# Shaping a nanobody around a histidine of Sen15

A histidine on a helix, with a leucine and an isoleucine close by, marks the site studied here. It belongs to a Candida protein containing a domain of the tRNA-splicing endonuclease subunit Sen15. All structures are predictions, and every change in binding is a computer model's judgment of them, not a measurement.

Target sequence: MTTPIPFSSSIIDQVKLNLIHYNLWNEVNIHENDGYSYLSGKPREKLINTDNEIKKEWIIPKLLKDSKLSVQEINTWFNKIENDQGEGKRPERLIIGIVNDDGTVVYYFIHDGIVKPRQN

Starting nanobody: EVQLQASGGGLVQAGGSLRLSCAASRSLLDFIAFGWYRQAPGKQRELVASILRNGETKYPDSVKGRFAISRDNAENTVYLQMNSLKPEDTAVYYCNTWDKGYKQFWGQGTQVTVSS

Folding the sequences together gives this model.
Amino acid sequence: MTTPIPFSSSIIDQVKLNLIHYNLWNEVNIHENDGYSYLSGKPREKLINTDNEIKKEWIIPKLLKDSKLSVQEINTWFNKIENDQGEGKRPERLIIGIVNDDGTVVYYFIHDGIVKPRQN
Amino acid sequence: EVQLQASGGGLVQAGGSLRLSCAASRSLLDFIAFGWYRQAPGKQRELVASILRNGETKYPDSVKGRFAISRDNAENTVYLQMNSLKPEDTAVYYCNTWDKGYKQFWGQGTQVTVSS
């Protein structure tokens, strides 16, 4: 079985659909730069009980097969977003949206400065 | 290639009801999600009802309990039943769908005006 669907644009659109239609997020936008893309969006409710406010979140779409992230790659994403949004606007966390073969999306939080090696 | 035609808007008094229709030019089975959006003057477009391929529906709190999205596969039509309408529901309403390739298609708007 082949995967003939459009690849990079398809997974970011899949995550966008999931955020909007499954999770009812507001202000879901795609950000494109030289060689990379990500999303921003605002949930309608707290994502974690310990959140004290609802704020804009940053989502990195990934295919399941590409879901391993090194510490260096994670730090690079925080730097990219900070550079795009301006000094002093570095997000406290990112969300990795992992797209499965069946089109479902699983989300993980990764916090700035607290990155643990993954053990599978 | 995909045409969506929204209709059913109009003027209604607060507390009243309207049903919007969105007729698709193809079988609804070709799509993975349908949504109704609204846009009031000076505001951003917002999703007010979603129906997924499996029939699951989603609504924001602002309309939950008052709005209901449904579909009729035989008529290739998606509906939005709007009850207990309030002046803040005044907006242009748009239907939208996503095909299996994750392409979006939009209908023309239909005006809903709720007078107090």
């Amino acid at each position: 079985m082949t995967t003939p669907i459009p690849f990079s644009s398809s997974i970011i659109d899949q995550v966008k659909l999931n955020l909007i239609h499954y999770n009812l997020w507001n202000e879901v936008n795609i950000h494109e730069n030289d060689g990379y893309s990500y999303l921003s969006g605002k949930p309608r409710e707290k994502l974690i009980n310990t959140d004290n406010e609802i704020k804009k979140e940053w989502i990195i779409p990934k295919l399941l097969k590409d879901s391993k992230l090194s510490v260096q790659e994670i730090n690079t994403w925080f730097n990219k977003i900070e550079n795009d949004q301006g000094e002093g606007k570095r997000p406290e966390r990112l969300i990795i949206g992992i797209v499965n073969d069946d089109g479902t999306v699983v989300y993980y939080f990764i916090h700035d400065g607290i990155v643990k090696p993954r053990q599978n | 290639e995909v045409q969506l035609q929204a209709s059913g808007g109009g003027l209604v008094q607060a507390g009243g009801s309207l049903r919007l229709s969105c007729a698709a030019s193809r079988s609804l089975l070709d799509f993975i999600a349908f949504g109704w959006y609204r846009q009031a003057p000076g505001k951003q477009r917002e999703l007010v009802a979603s129906i997924l391929r499996n029939g699951e529906t989603k609504y924001p709190d602002s309309v939950k309990g008052r709005f209901a999205i449904s579909r009729d596969n035989a008529e290739n039509t998606v509906y939005l039943q709007m009850n207990s309408l309030k002046p803040e529901d005044t907006a242009v309403y748009y239907c939208n769908t996503w095909d299996k390739g994750y392409k979006q298609f939009w209908g023309q708007g239909t005006q809903v005006t709720v007078s107090s």

Residues are numbered sequentially along each chain, without an antibody numbering scheme. At the start, the binder's S50 and W98 hydrogen-bond to target H21, and its I32, W98 and Y102 rest against target L17. Binder framework residues L47 and P60 meet target R44. Each round mutates the parent sequence, meaning the best design so far.

## Round 1: L52F + G101S

Binder L52, in CDR2, lies against target Y22, while G101, in CDR3, has no stable contact. The variant scores above the starting design and becomes the parent sequence.

F52 reaches both H21 and Y22 of the target, and S101 just grazes target I5. Elsewhere, binder Y37 gains contact with target I20 and a hydrogen bond to H21, while binder A33 eases away from H21. A phenyl ring plausibly suits the two target rings, though neither mutation is tested alone.

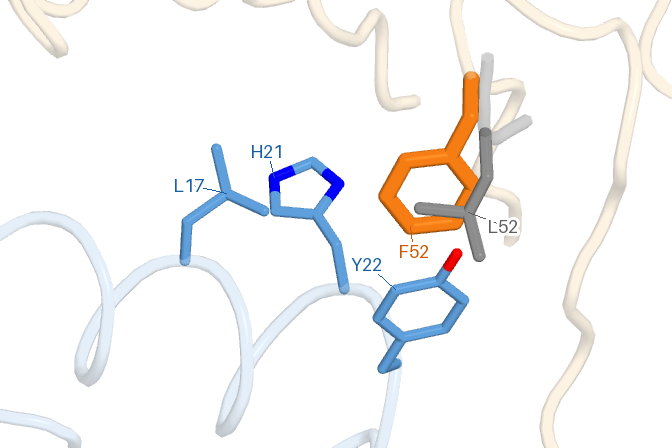
L52F beside target L17, H21 and Y22, with the old side chain gray, the new one orange and target residues blue. Here and below, any dashes link polar atoms that lie close in one sampled model; the text counts only contacts that most of the models share.

## Round 2: L29S

Binder L29 sits in CDR1 and makes no lasting contact with the target. With serine there, the design ranks about level with the parent sequence, which is kept. S29 is equally uninvolved, so trading a hydrophobic side chain for a polar one seems to matter little here.

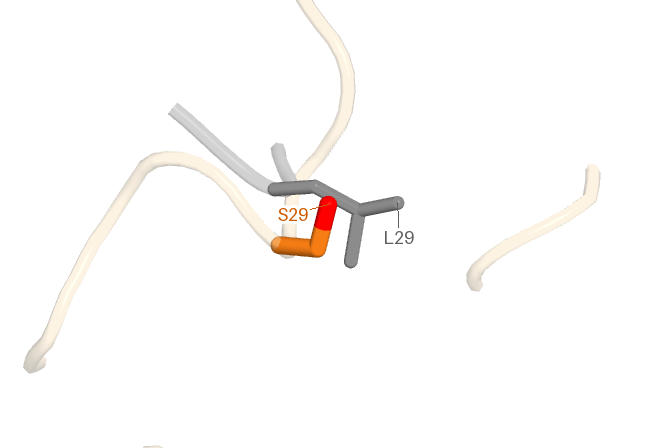
L29S, with no target residue close enough to draw.

## Round 3: G35H

Binder G35, at the end of CDR1, only brushes target H21. Histidine here scores far below the parent sequence, and no reliable complex is predicted. Glycine has no side chain, so it may leave room for the target's histidine that a second ring would take away.

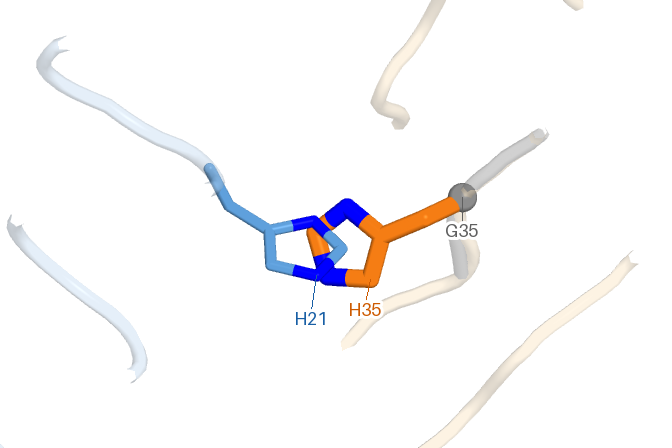
G35H near target H21, overlaid on the parent's pose.

## Round 4: A33R + G35S + S50T + Y102L

Binder A33 and G35 skim target H21, and S50 hydrogen-bonds to its side chain and backbone. Binder Y102, in CDR3, lies across target D13, Q14 and L17. Together the mutations rank far worse, leaving the binding mode uncertain. Added bulk around H21 and the missing tyrosine ring are both possible causes, but they cannot be separated.

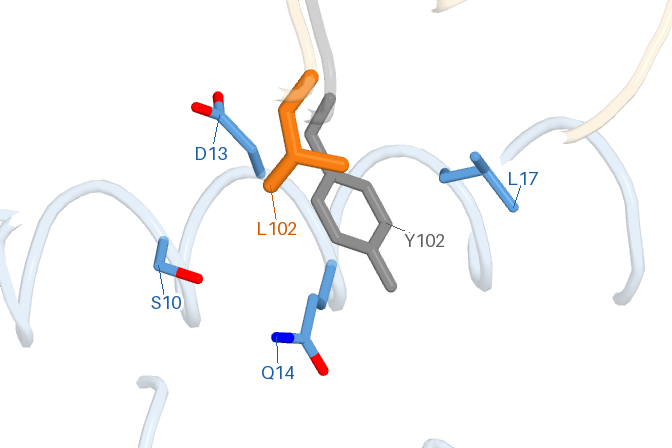
Y102L near target D13, Q14 and L17, overlaid on the parent's pose.

## Round 5: S101N + Y102R

Binder S101 grazes target I5, and Y102 covers D13, Q14 and L17 on the target helix. The result falls far below the parent sequence, with no dependable placement of the nanobody. Arginine could in principle pair with target D13, but it may be a poor substitute for a broad ring against L17. S101N could also contribute.

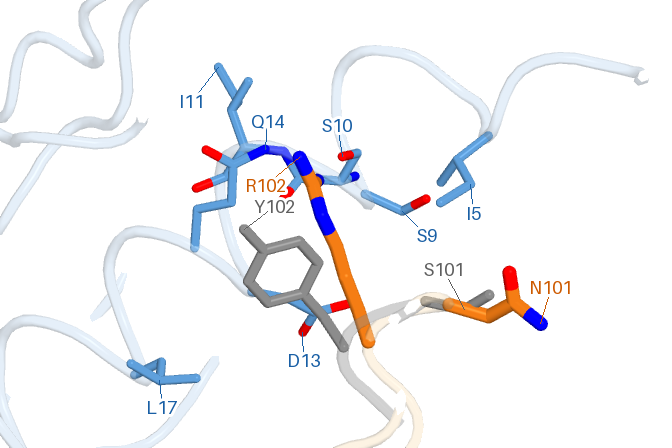
Y102R and S101N near target I5, D13, Q14 and L17, overlaid on the parent's pose.

## Round 6: I32V + F52V + Y59E + Y102K

Binder I32 touches target L17, F52 meets H21 and Y22, Y59 brushes L24, and Y102 spans D13, Q14 and L17. This combination ranks far worse, and the model cannot dock it with confidence. It removes several aromatic rings and shortens an aliphatic side chain, so lost hydrophobic surface is a reasonable guess, with no single mutation identifiable as the cause.

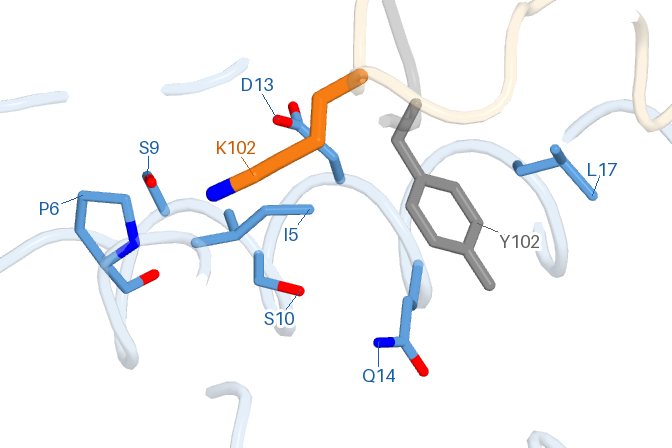
Y102K near target D13, Q14 and L17, overlaid on the parent's pose.

## Round 7: Y102N

Here only binder Y102 changes, the residue covering target D13, Q14 and L17. Asparagine scores far below tyrosine and yields no trustworthy complex. This isolates the position: in this parent sequence, a short polar amide apparently cannot replace the ring's contact with the helix.

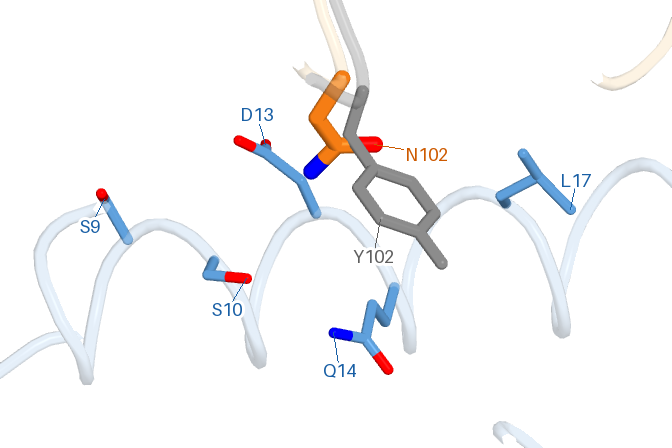
Y102N near target D13, Q14 and L17, overlaid on the parent's pose.

## Round 8: Y102A

Alanine trims binder Y102 to a methyl group, removing the ring that meets target D13, Q14 and L17. The design ranks far worse, without a settled binding mode. Since alanine adds neither bulk nor charge, the likely problem is the loss of the tyrosine itself.

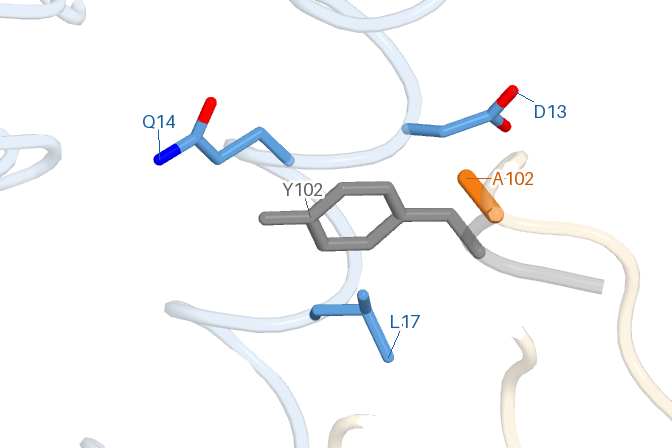
Y102A with target D13, Q14 and L17.

## Round 9: G35Y + S50D + F52I + Y59D

Binder G35 borders target H21, S50 hydrogen-bonds to it, F52 touches it and Y22, and Y59 skims L24. The variant scores far below the parent sequence, and its position on the target is unresolved. A large ring at 35 could crowd H21, and aspartate at 50 would put a charge in a close-fitting spot, though any of the four mutations may share the blame.

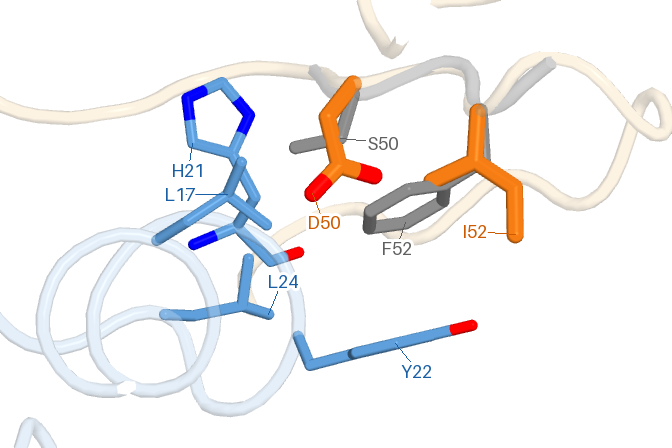
F52I and S50D near target L17, H21, Y22 and L24, overlaid on the parent's pose.

## Round 10: Y102Q + Q104Y

Binder Y102 rests on target D13, Q14 and L17, while Q104, also in CDR3, lightly touches target K16. Swapping the two residues ranks far worse and gives no credible complex. Losing Y102 may be explanation enough, and a tyrosine two places along evidently does not make up for it.

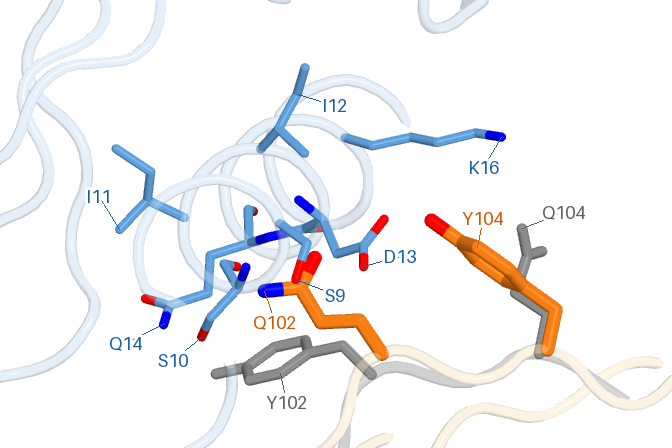
Y102Q and Q104Y near target D13, Q14 and K16, overlaid on the parent's pose.

## Round 11: N96Y

Binder N96, at the base of CDR3, has only marginal contact with target H21. Tyrosine puts the design far below the parent sequence, with no convincing docked structure. As at position 35, a faint contact may signal a tight space that a ring would overfill.

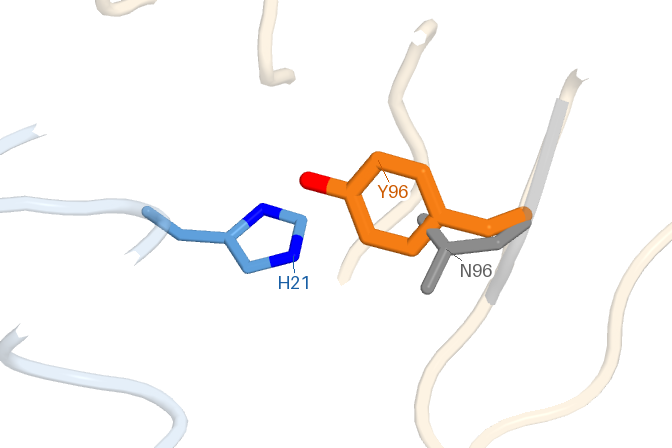
N96Y near target H21, overlaid on the parent's pose.

## Round 12: F52V + W98Q

Binder F52 adjoins target H21 and Y22. W98, in CDR3, stretches over target D13, K16, L17 and H21, hydrogen-bonding to the histidine. The double mutant ranks far worse, and no firm binding mode emerges. Glutamine can donate a hydrogen bond but lacks tryptophan's broad face, and valine is much smaller than phenylalanine. Either loss could matter.

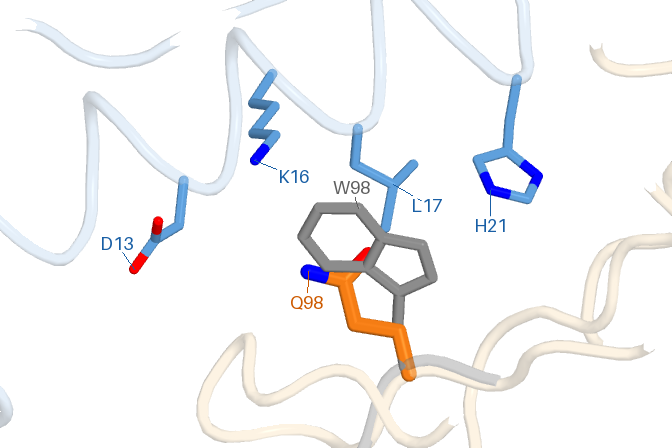
W98Q near target D13, K16, L17 and H21, overlaid on the parent's pose.

## Round 13: Q104E

Binder Q104 lies just within reach of target K16. Glutamate scores above the parent sequence, and the mutation is carried forward.

E104 forms a salt bridge with K16. Glutamate has nearly the shape of glutamine but carries a negative charge, so the predicted gain most likely comes from complementing the lysine without disturbing nearby contacts.

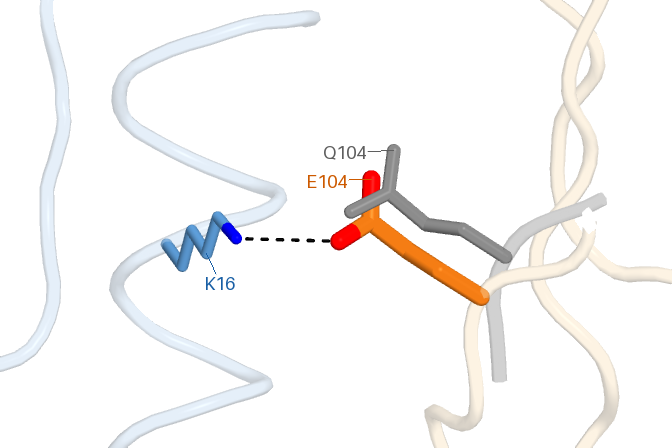
Q104E with target K16.

## Round 14: K103R

Binder K103 sits between Y102 and E104 but does not consistently touch the target. Arginine ranks essentially the same, so the parent sequence keeps lysine. R103 preserves the positive charge and finds no target partner either, which fits the lack of change.

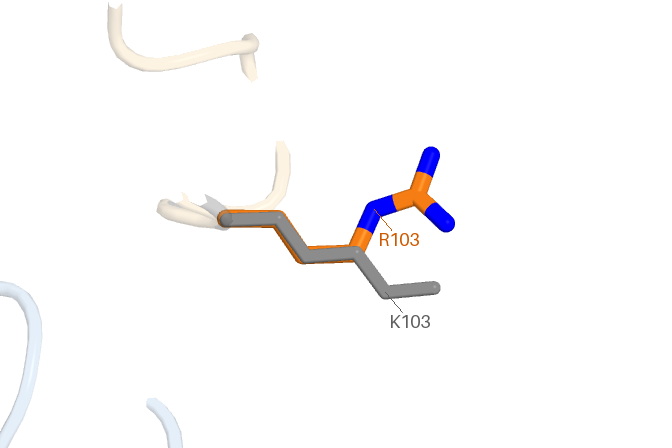
K103R, with no target residue near enough to show.

## Round 15: I32L + A33P + F34H + R53S

In the binder's CDR1, I32 contacts target L17, while A33 and F34 graze target H21. R53, in CDR2, has no regular target partner. This set ranks better, and all four mutations enter the parent sequence.

L32 keeps the contact with L17, and P33 now sits against both L17 and H21. H34 remains marginal, S53 stays out of contact, and binder Y37 loses its hydrogen bond to H21. Proline's compact ring may fill a gap and stiffen the loop, but the improvement belongs to the group.

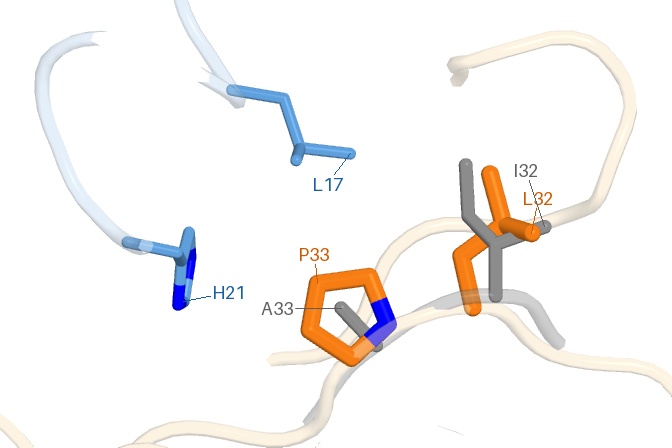
A33P and I32L with target L17 and H21.

## Round 16: P33L + H34Q + N96L + Y102N

Binder P33 touches target L17 and H21, H34 and N96 skim H21, and Y102 covers D13, Q14 and L17. The variant scores below the parent sequence and is set aside.

L33 retains proline's contacts and L96 settles against H21, while Q34 drifts out of reach. N102 meets D13 and Q14 but misses L17. Binder L32, Y37 and S50 also lose their close fit with target L17, I20 and H21, respectively. Thinner hydrophobic coverage probably explains the drop. Y102N is less damaging in this setting than in round 7, for reasons the contacts do not settle.

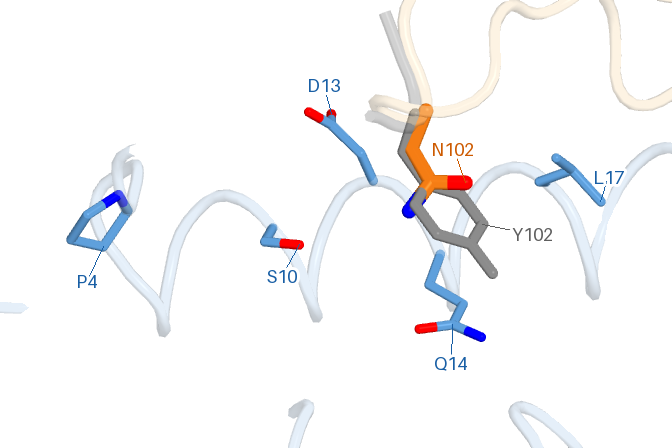
Y102N with target D13, Q14 and L17.

## The resulting design

The best design comes from round 15 and carries I32L + A33P + F34H + L52F + R53S + G101S + Q104E. It ranks far better than the starting nanobody, and its interface is predicted with confidence.

Final nanobody: EVQLQASGGGLVQAGGSLRLSCAASRSLLDFLPHGWYRQAPGKQRELVASIFSNGETKYPDSVKGRFAISRDNAENTVYLQMNSLKPEDTAVYYCNTWDKSYKEFWGQGTQVTVSS

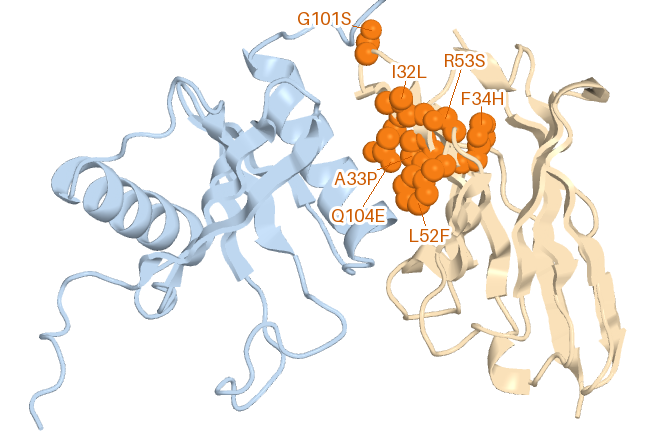
The final complex, with the target pale blue, the binder pale orange and side chains that differ from the start as orange spheres.

## What this target wants from a binder

The predictions favor broad hydrophobic coverage of target L17 and H21, with selected polar contacts. Tyrosine at binder position 102 has the clearest support, since every variant lacking it ranks worse. W98 spans the helix and hydrogen-bonds to H21, F52 meets H21 and Y22, and L32 and P33 cover L17, although none of these is tested alone. The small hydroxyl side chain of S50 supplies another hydrogen bond to H21.

Around this center, the model prefers an acidic residue at binder position 104, facing target K16. The binder's framework also takes part: Y37 and L47 lie against target I20, Q44 meets target E27, and E46 forms a salt bridge with target R44, which L47 and P60 also contact.

The predictions argue against placing rings at binder positions 35 and 96, beside H21, and against stripping aromatic residues from the interface. The mutations tried at binder positions 29 and 103, which make no steady contact, leave predicted binding about unchanged.